The target is the protein archease from Candidatus Bathyarchaeota archaeon.

Target sequence: MKRRRGRRYELLEHAGDAYIEAHGDTLEDALENAAEAMFDIMTDITTVEPVSRDEFTVEAGDEVELLHEWLDRLLIAFDVEGKLYSKFKVREISRADGRILLRAEAYGEPFKPSKHPSKVEVKAVTYHKMDVERRDGRVTVRFILDL

Starting binder sequence: DPIMRLFKQIMVFKERNLENLSKENKKKYGKKIDKIEKQFDEIQKNPEEKKEKKFLKDGLELLKELEKLL

All structures and binding effects described here are computed predictions, not measurements, and they may be mistaken.

The substitution K64->R, in helix 3 of the binder, ranks about level with the starting design. K64 forms a salt bridge with target E81 while lying near the like charge of target K83. Arginine keeps both relationships and also comes close to the positive target R73; elsewhere, binder R16 picks up contact with target R99. Either basic side chain can evidently serve E81, and the starting design remains the template, the best design so far and the one on which the next variant is built.

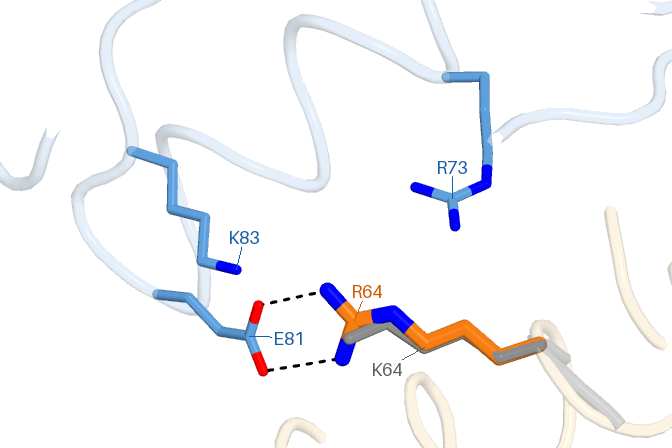
K64->R beside target R73, E81 and K83, with the old side chain in gray, the new one in orange and target residues in blue. Only one of the repeated predictions is pictured each time, with dashes for its possible hydrogen bonds; the text counts only contacts that most of the models share.

The variant R5->L/E67->N/L70->F ranks far lower than the template. In the template, R5 in helix 1 makes salt bridges with target D72 and D79 and rests against L75 and I76. E67 in helix 3 touches target T57 and pairs with R73, while the C-terminal L70 lies against target T57, E59 and L101 and hydrogen-bonds through its backbone to R103. The variant cannot be placed reliably on the target, so its contacts are unknown. Removing charge pairs at both ends of the interface is a plausible cause, although no one substitution can be singled out.

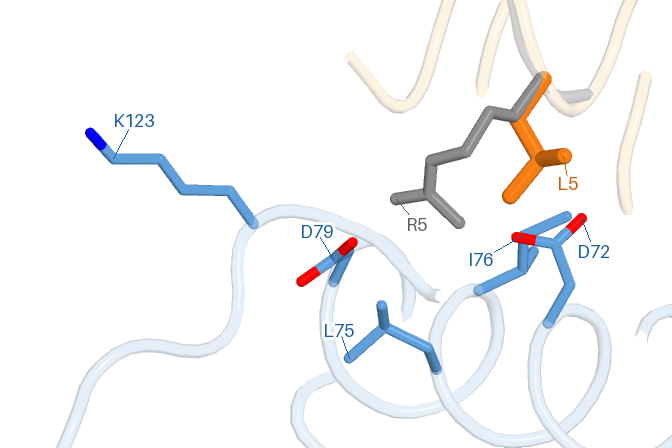
R5->L near target D72, L75, I76, D79 and K123, with the variant laid onto the earlier design's pose.

L6->Y, in helix 1, ranks far lower and leaves the binding pose uncertain. The original leucine only grazes target I76, so the loss of that contact hardly explains so large a fall. One possibility is that a bulky ring with a polar hydroxyl does not fit here and disturbs the seating of the binder's helices. The template keeps L6.

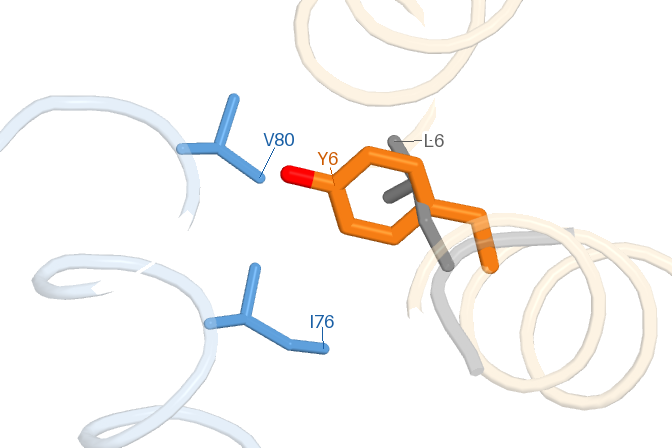
L6->Y with target I76 and V80.

Shortening an acidic side chain in helix 3 with E67->D gives a variant that ranks lower. Aspartate still touches target T57 and forms the salt bridge with R73, but it no longer lies against R73 as glutamate does; binder Q9 gains a contact with that arginine. The missing methylene may cost some packing in this template, though the contacts differ too little to establish a cause. E67 is retained.

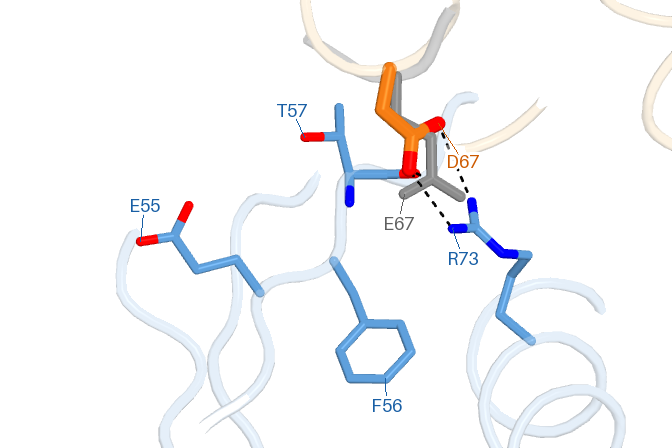
E67->D with target E55, F56, T57 and R73.

With Q9->H, in helix 1, the design ranks higher. Glutamine contributes a hydrogen bond to target D72. Histidine preserves that bond and also rests against target R73 and I76, on the same target helix. An imidazole ring offers both hydrogen-bonding nitrogens and a flat face, which may suit a spot where charged and nonpolar residues meet. This variant becomes the template.

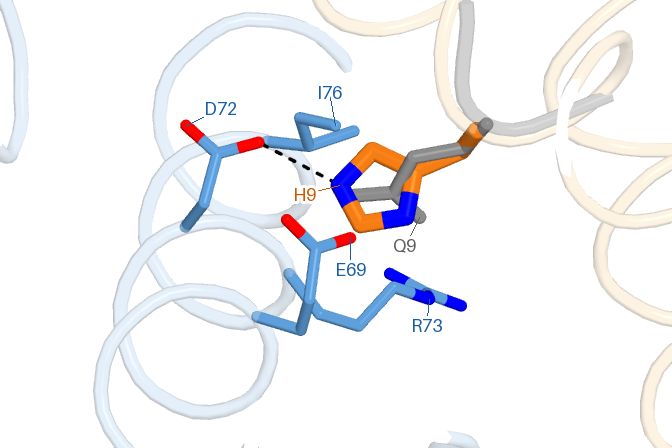
Q9->H among target E69, D72, R73 and I76.

The combination R16->W/L63->E/E67->I ranks far below the new template. At position 16 in helix 1, tryptophan spreads over target E59, A60 and R99 but gives up the arginine's salt bridge to E65. In helix 3, E63 adds a salt bridge to the contact that leucine makes with target R73, whereas I67 loses R73 and touches only T57.

Other contacts shift as well: binder P2 moves from target D79 to V80, binder H9 trades target I76 for E69, and binder L70 leaves target L101. This suggests that the binder sits differently and that the new contacts do not repay those lost. The variant is dropped.

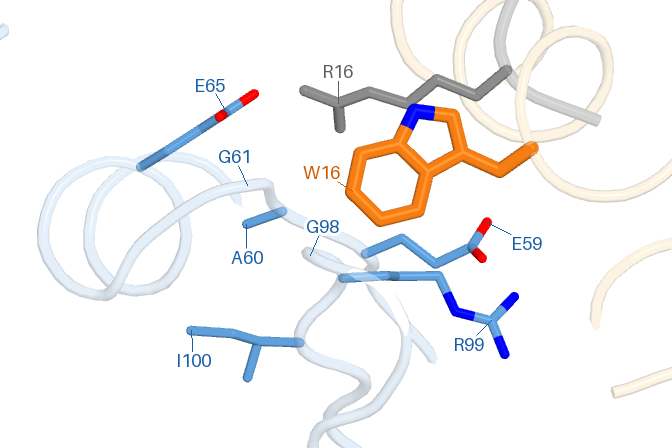
R16->W with target E59, A60, G61, E65, G98, R99 and I100.

P2->V/V12->K/E48->T ranks higher than the template. Near the start of helix 1, valine touches target D79 just as proline does, and loop position 48 has no steady target contact with either residue. The visible change is at position 12 in helix 1, where valine makes no lasting contact but lysine reaches target E65 and E69, forming salt bridges with both and lying along E69. Binder H9 also gains contact with E69.

A long, positive side chain complements this acidic patch, making K12 a plausible source of the gain, but its effect is not separated from those of its partners. All three substitutions are carried forward into the new template.

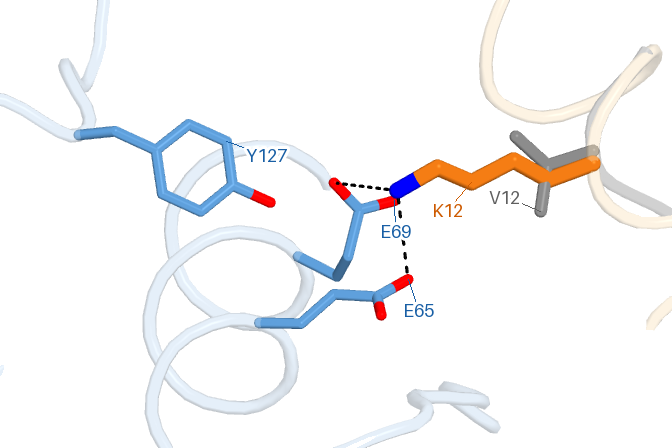
V12->K with target E65, E69 and Y127.

The ranking is essentially unchanged by H9->Q/N25->K/Q44->E. Positions 25 and 44, in helix 2, have no steady contact with the target before or after. Q9 gives up the histidine's packing against target E69, R73 and I76, and instead hydrogen-bonds to both E69 and D72. Binder R5 loses target I76, and binder K12 exchanges its packing against target E69 for a hydrogen bond to the backbone of E59. The earlier advantage of histidine over glutamine is not evident here, so it may depend on the surrounding sequence. The template stands.

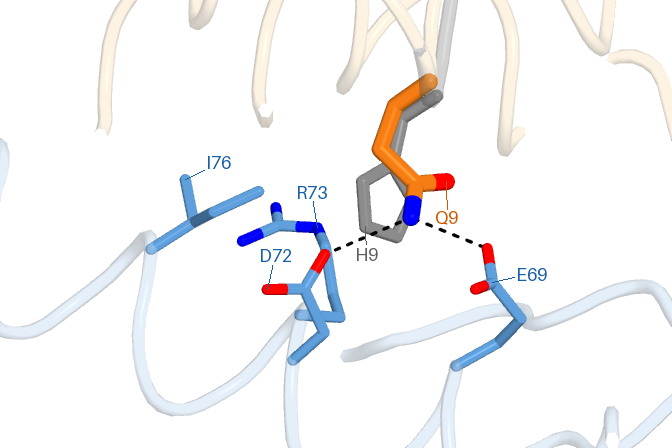
H9->Q with target E69, D72, R73 and I76.

H9->R ranks about the same as the template. Arginine forms salt bridges with target E69 and D72 and a hydrogen bond to the backbone of E69. It still touches E69 and R73, but loses I76 and brings a positive charge close to R73. Packing is also lost between binder R5 and target I76, binder K12 and target E69, and binder E67 and target T57. The gains and losses appear to cancel, and H9 stays.

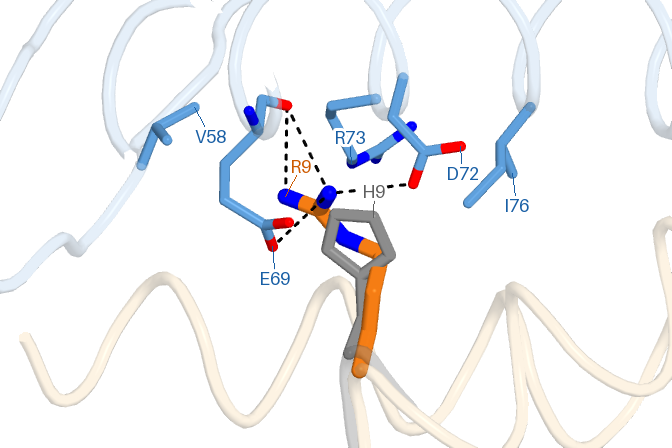
H9->R with target V58, E69, D72, R73 and I76.

Exchanging one basic residue for another with K12->R leaves the rank about where it is. Arginine keeps the salt bridge to target E69 but not the one to E65, and neither it nor binder H9 now lies against E69. A positive charge near E69 may matter more than the exact set of contacts. The template retains lysine.

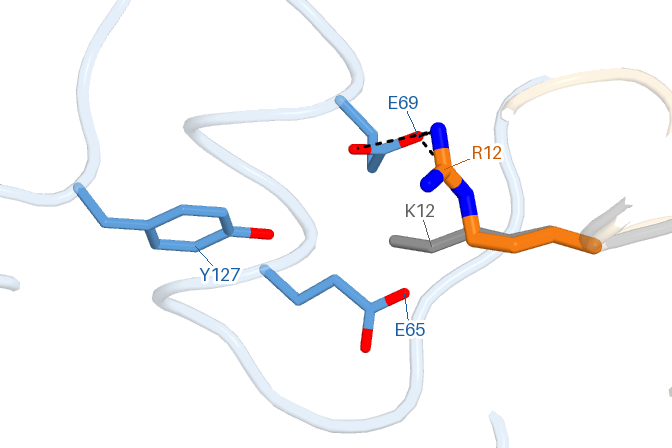
K12->R with target E65, E69 and Y127.

E67->D, made now on the template carrying V2, H9, K12 and T48, ranks about level with it. As before, aspartate keeps the contact with target T57 and the salt bridge to R73 while ceasing to rest against the arginine. Binder H9 loses target I76, and binder K12 loses its packing against target E69. The contacts do not explain why the same substitution ranks lower in one background and level in another. Any preference for glutamate seems to depend on context, and E67 is kept.

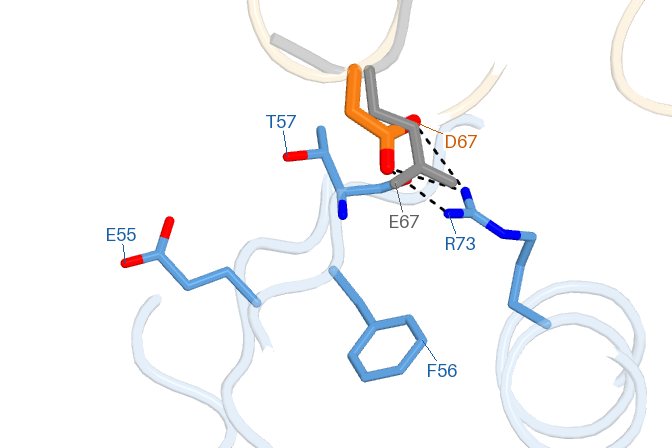
E67->D in the updated template, with target E55, F56, T57 and R73.

The variant R5->H/L56->Y/L60->E ranks far lower, and no dependable pose emerges for it. In the template, R5 bridges target D72 and D79, while L56 and L60 in helix 3 cover target V80, with L60 also touching E81. Histidine is shorter than arginine and mostly uncharged, tyrosine adds bulk, and glutamate would put a negative charge beside a nonpolar residue and an acidic one. Any of these could contribute, and none is carried forward.

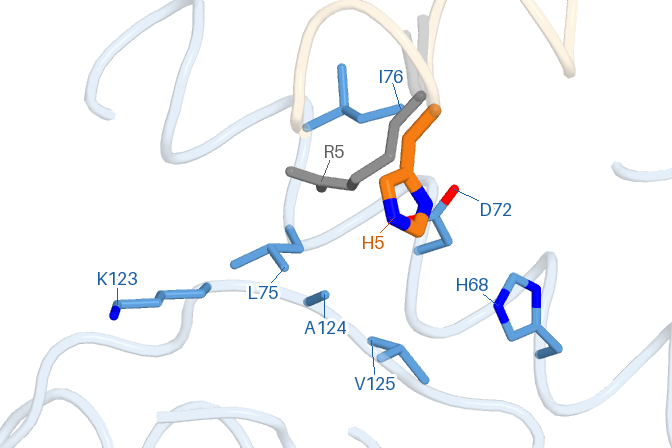
R5->H with target H68, D72, L75, I76, K123, A124 and V125.

R16->M/L56->M/E67->A ranks lower than the template. M16 touches target E59 and R99 and makes a backbone hydrogen bond to R99, but it cannot replace the salt bridge to E65. M56 covers target V80 as leucine does. A67 loses target R73 and only brushes T57. Binder H9 also loses R73, and binder K12 shifts its packing from target E69 to E59, where it gains a hydrogen bond to the backbone. The removal of two salt bridges is a reasonable explanation, though their shares cannot be told apart.

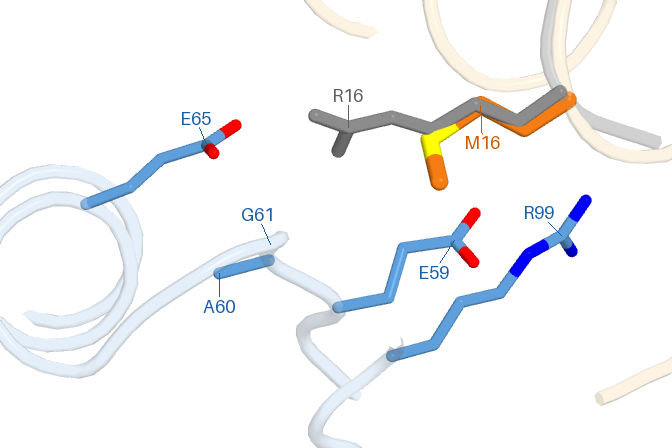
R16->M with target E59, A60, G61, E65 and R99.

For H9->R/Q44->E/L60->M, the rank is much the same. R9 again pairs with target E69 and D72 at the price of approaching R73, and position 44 still makes no steady contact. M60 keeps the leucine's contacts with target V80 and E81 and extends to I76, while binder K12 and E67 lose their packing against target E69 and T57, respectively. Since H9->R alone is also neutral, another flexible, nonpolar side chain appears acceptable at position 60. The template is unchanged.

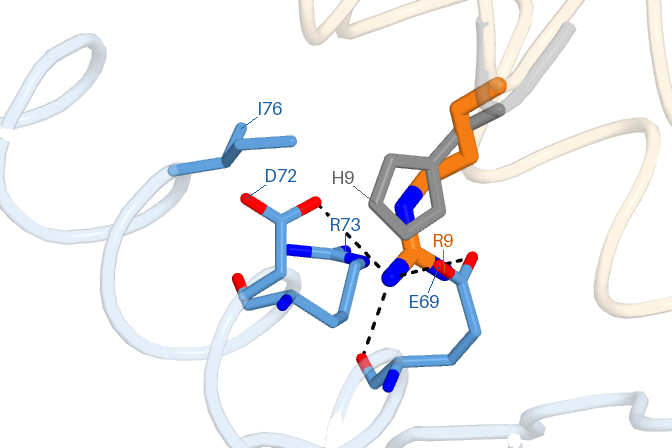
H9->R, from the combined variant, with target E69, D72, R73 and I76.

I3->V, in helix 1, ranks on a par with the template. Neither residue has a steady contact with the target, and removing one methylene here changes no other interface contact. I3 remains.

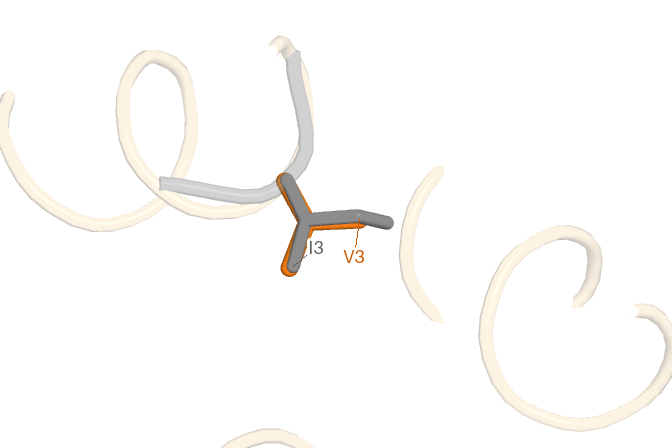
I3->V, with no target residue close enough to be drawn.

With R5->K/K12->L/R16->T, all in helix 1, the design ranks lower. K5 touches target D72, I76 and A124 and hydrogen-bonds to the backbone of K123, but it loses L75 and both of the arginine's salt bridges despite keeping the charge. L12 makes only glancing contact with target E59, E69 and R99, and T16 hydrogen-bonds to E59 without reaching E65. Binder H9 also loses target E69. Helix 1 thus gives up its salt bridges to target E65, E69, D72 and D79, which probably accounts for the decline. The template is kept.

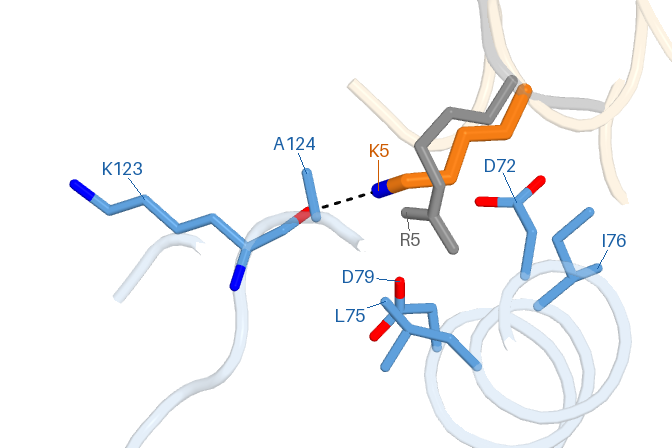
R5->K with target D72, L75, I76, D79, K123 and A124.

L70->Y, at the binder's C-terminus, ranks about equal to the template. Tyrosine preserves the contacts with target T57 and L101 and the backbone hydrogen bond to R103, and it adds packing and a hydrogen bond with E59. Meanwhile binder K12 loses its salt bridge to target E65 and its packing against E69, gaining a hydrogen bond to the backbone of E59. The target's strands appear to have room for an aromatic ring here, but with no net benefit, so L70 stays.

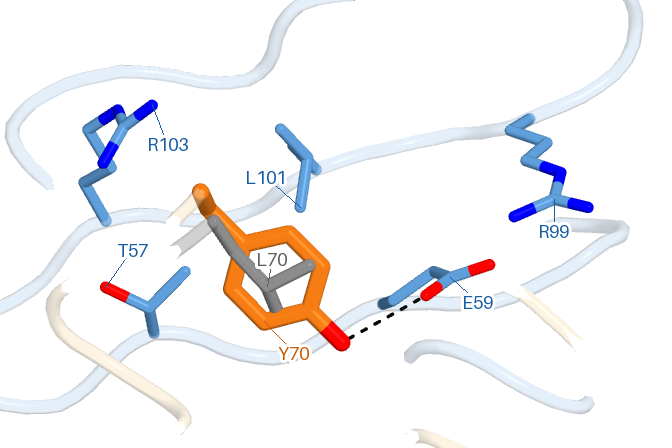
L70->Y with target T57, E59, R99, L101 and R103.

R5->I/H9->Y/L56->M ranks far lower. Isoleucine still touches target D72 and I76 but loses L75 and cannot form the salt bridges to D72 and D79. Y9 covers the same target residues as histidine, E69, R73 and I76, but its hydrogen bond goes to the backbone of E69 instead of to D72. M56 stays against target V80. Among smaller shifts, binder L6 gains packing against target I76 and binder E67 loses target T57. Target D72 is left without either of its polar partners from the binder, which may explain why the remaining nonpolar contact is not enough. The variant is not kept.

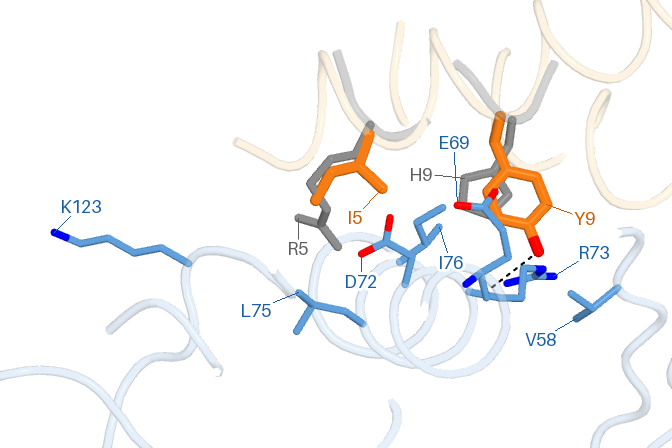
H9->Y and R5->I with target V58, E69, D72, R73, L75, I76 and K123.

The substitution H9->K ranks about the same as the template. Lysine makes salt bridges with target E69 and D72, hydrogen-bonds to the backbone of E69, and lays its chain against D72, R73 and I76. As with arginine, binder R5, K12 and E67 lose packing against target I76, E69 and T57, respectively, which may offset the new charge pairs. Histidine is retained.

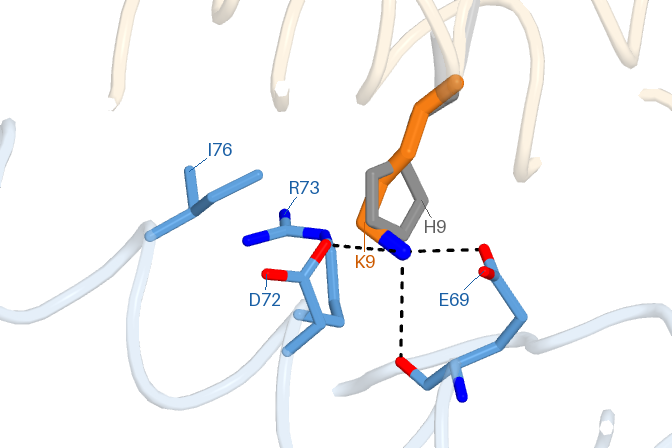
H9->K with target E69, D72, R73 and I76.

The best design overall is the template carrying P2->V/Q9->H/V12->K/E48->T. It ranks far higher than the starting design, and its interface is predicted with confidence.

Final binder sequence: DVIMRLFKHIMKFKERNLENLSKENKKKYGKKIDKIEKQFDEIQKNPTEKKEKKFLKDGLELLKELEKLL

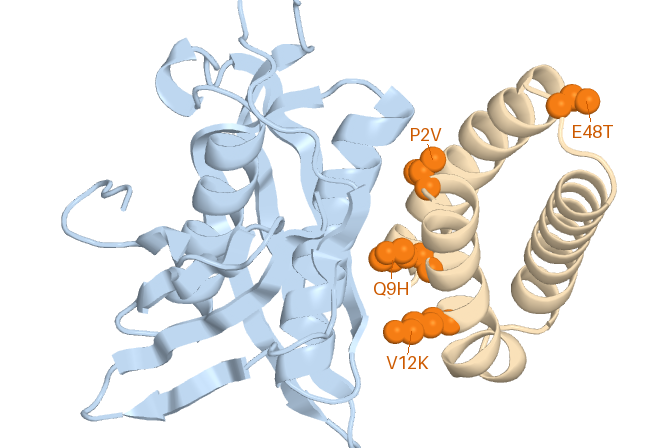
The whole final complex, with the target in pale blue, the binder in pale orange and the side chains that differ from the start as orange spheres.

The predictions favor a binder whose helix 1 presents long, basic side chains to the target's row of acidic residues: R5 to D72 and D79, lysine or arginine at position 12 to E69, and R16 to E65. Every variant that replaces R5 or R16 ranks lower or far lower, although each also carries other substitutions. Position 9 is more permissive. Histidine, glutamine, arginine and lysine perform similarly in the final background, and all keep a polar link to target D72. Binder N17, which is never varied, adds hydrogen bonds to target E59 and R99.

Along helix 3, the favored designs place nonpolar residues at positions 56 and 60 over target V80, with leucine or methionine serving at 60, and L63 against target R73. They have a basic residue at 64 for target E81 and an acidic one at 67 for R73, glutamate being the safer choice. Leucine or tyrosine at position 70 covers target T57 and L101. The predictions argue against tyrosine at binder position 6 and against combinations that strip out the salt bridges or put acidic residues in place of the helix 3 leucines. Extra contacts alone do not ensure stronger predicted binding, since they often come with losses elsewhere on the interface.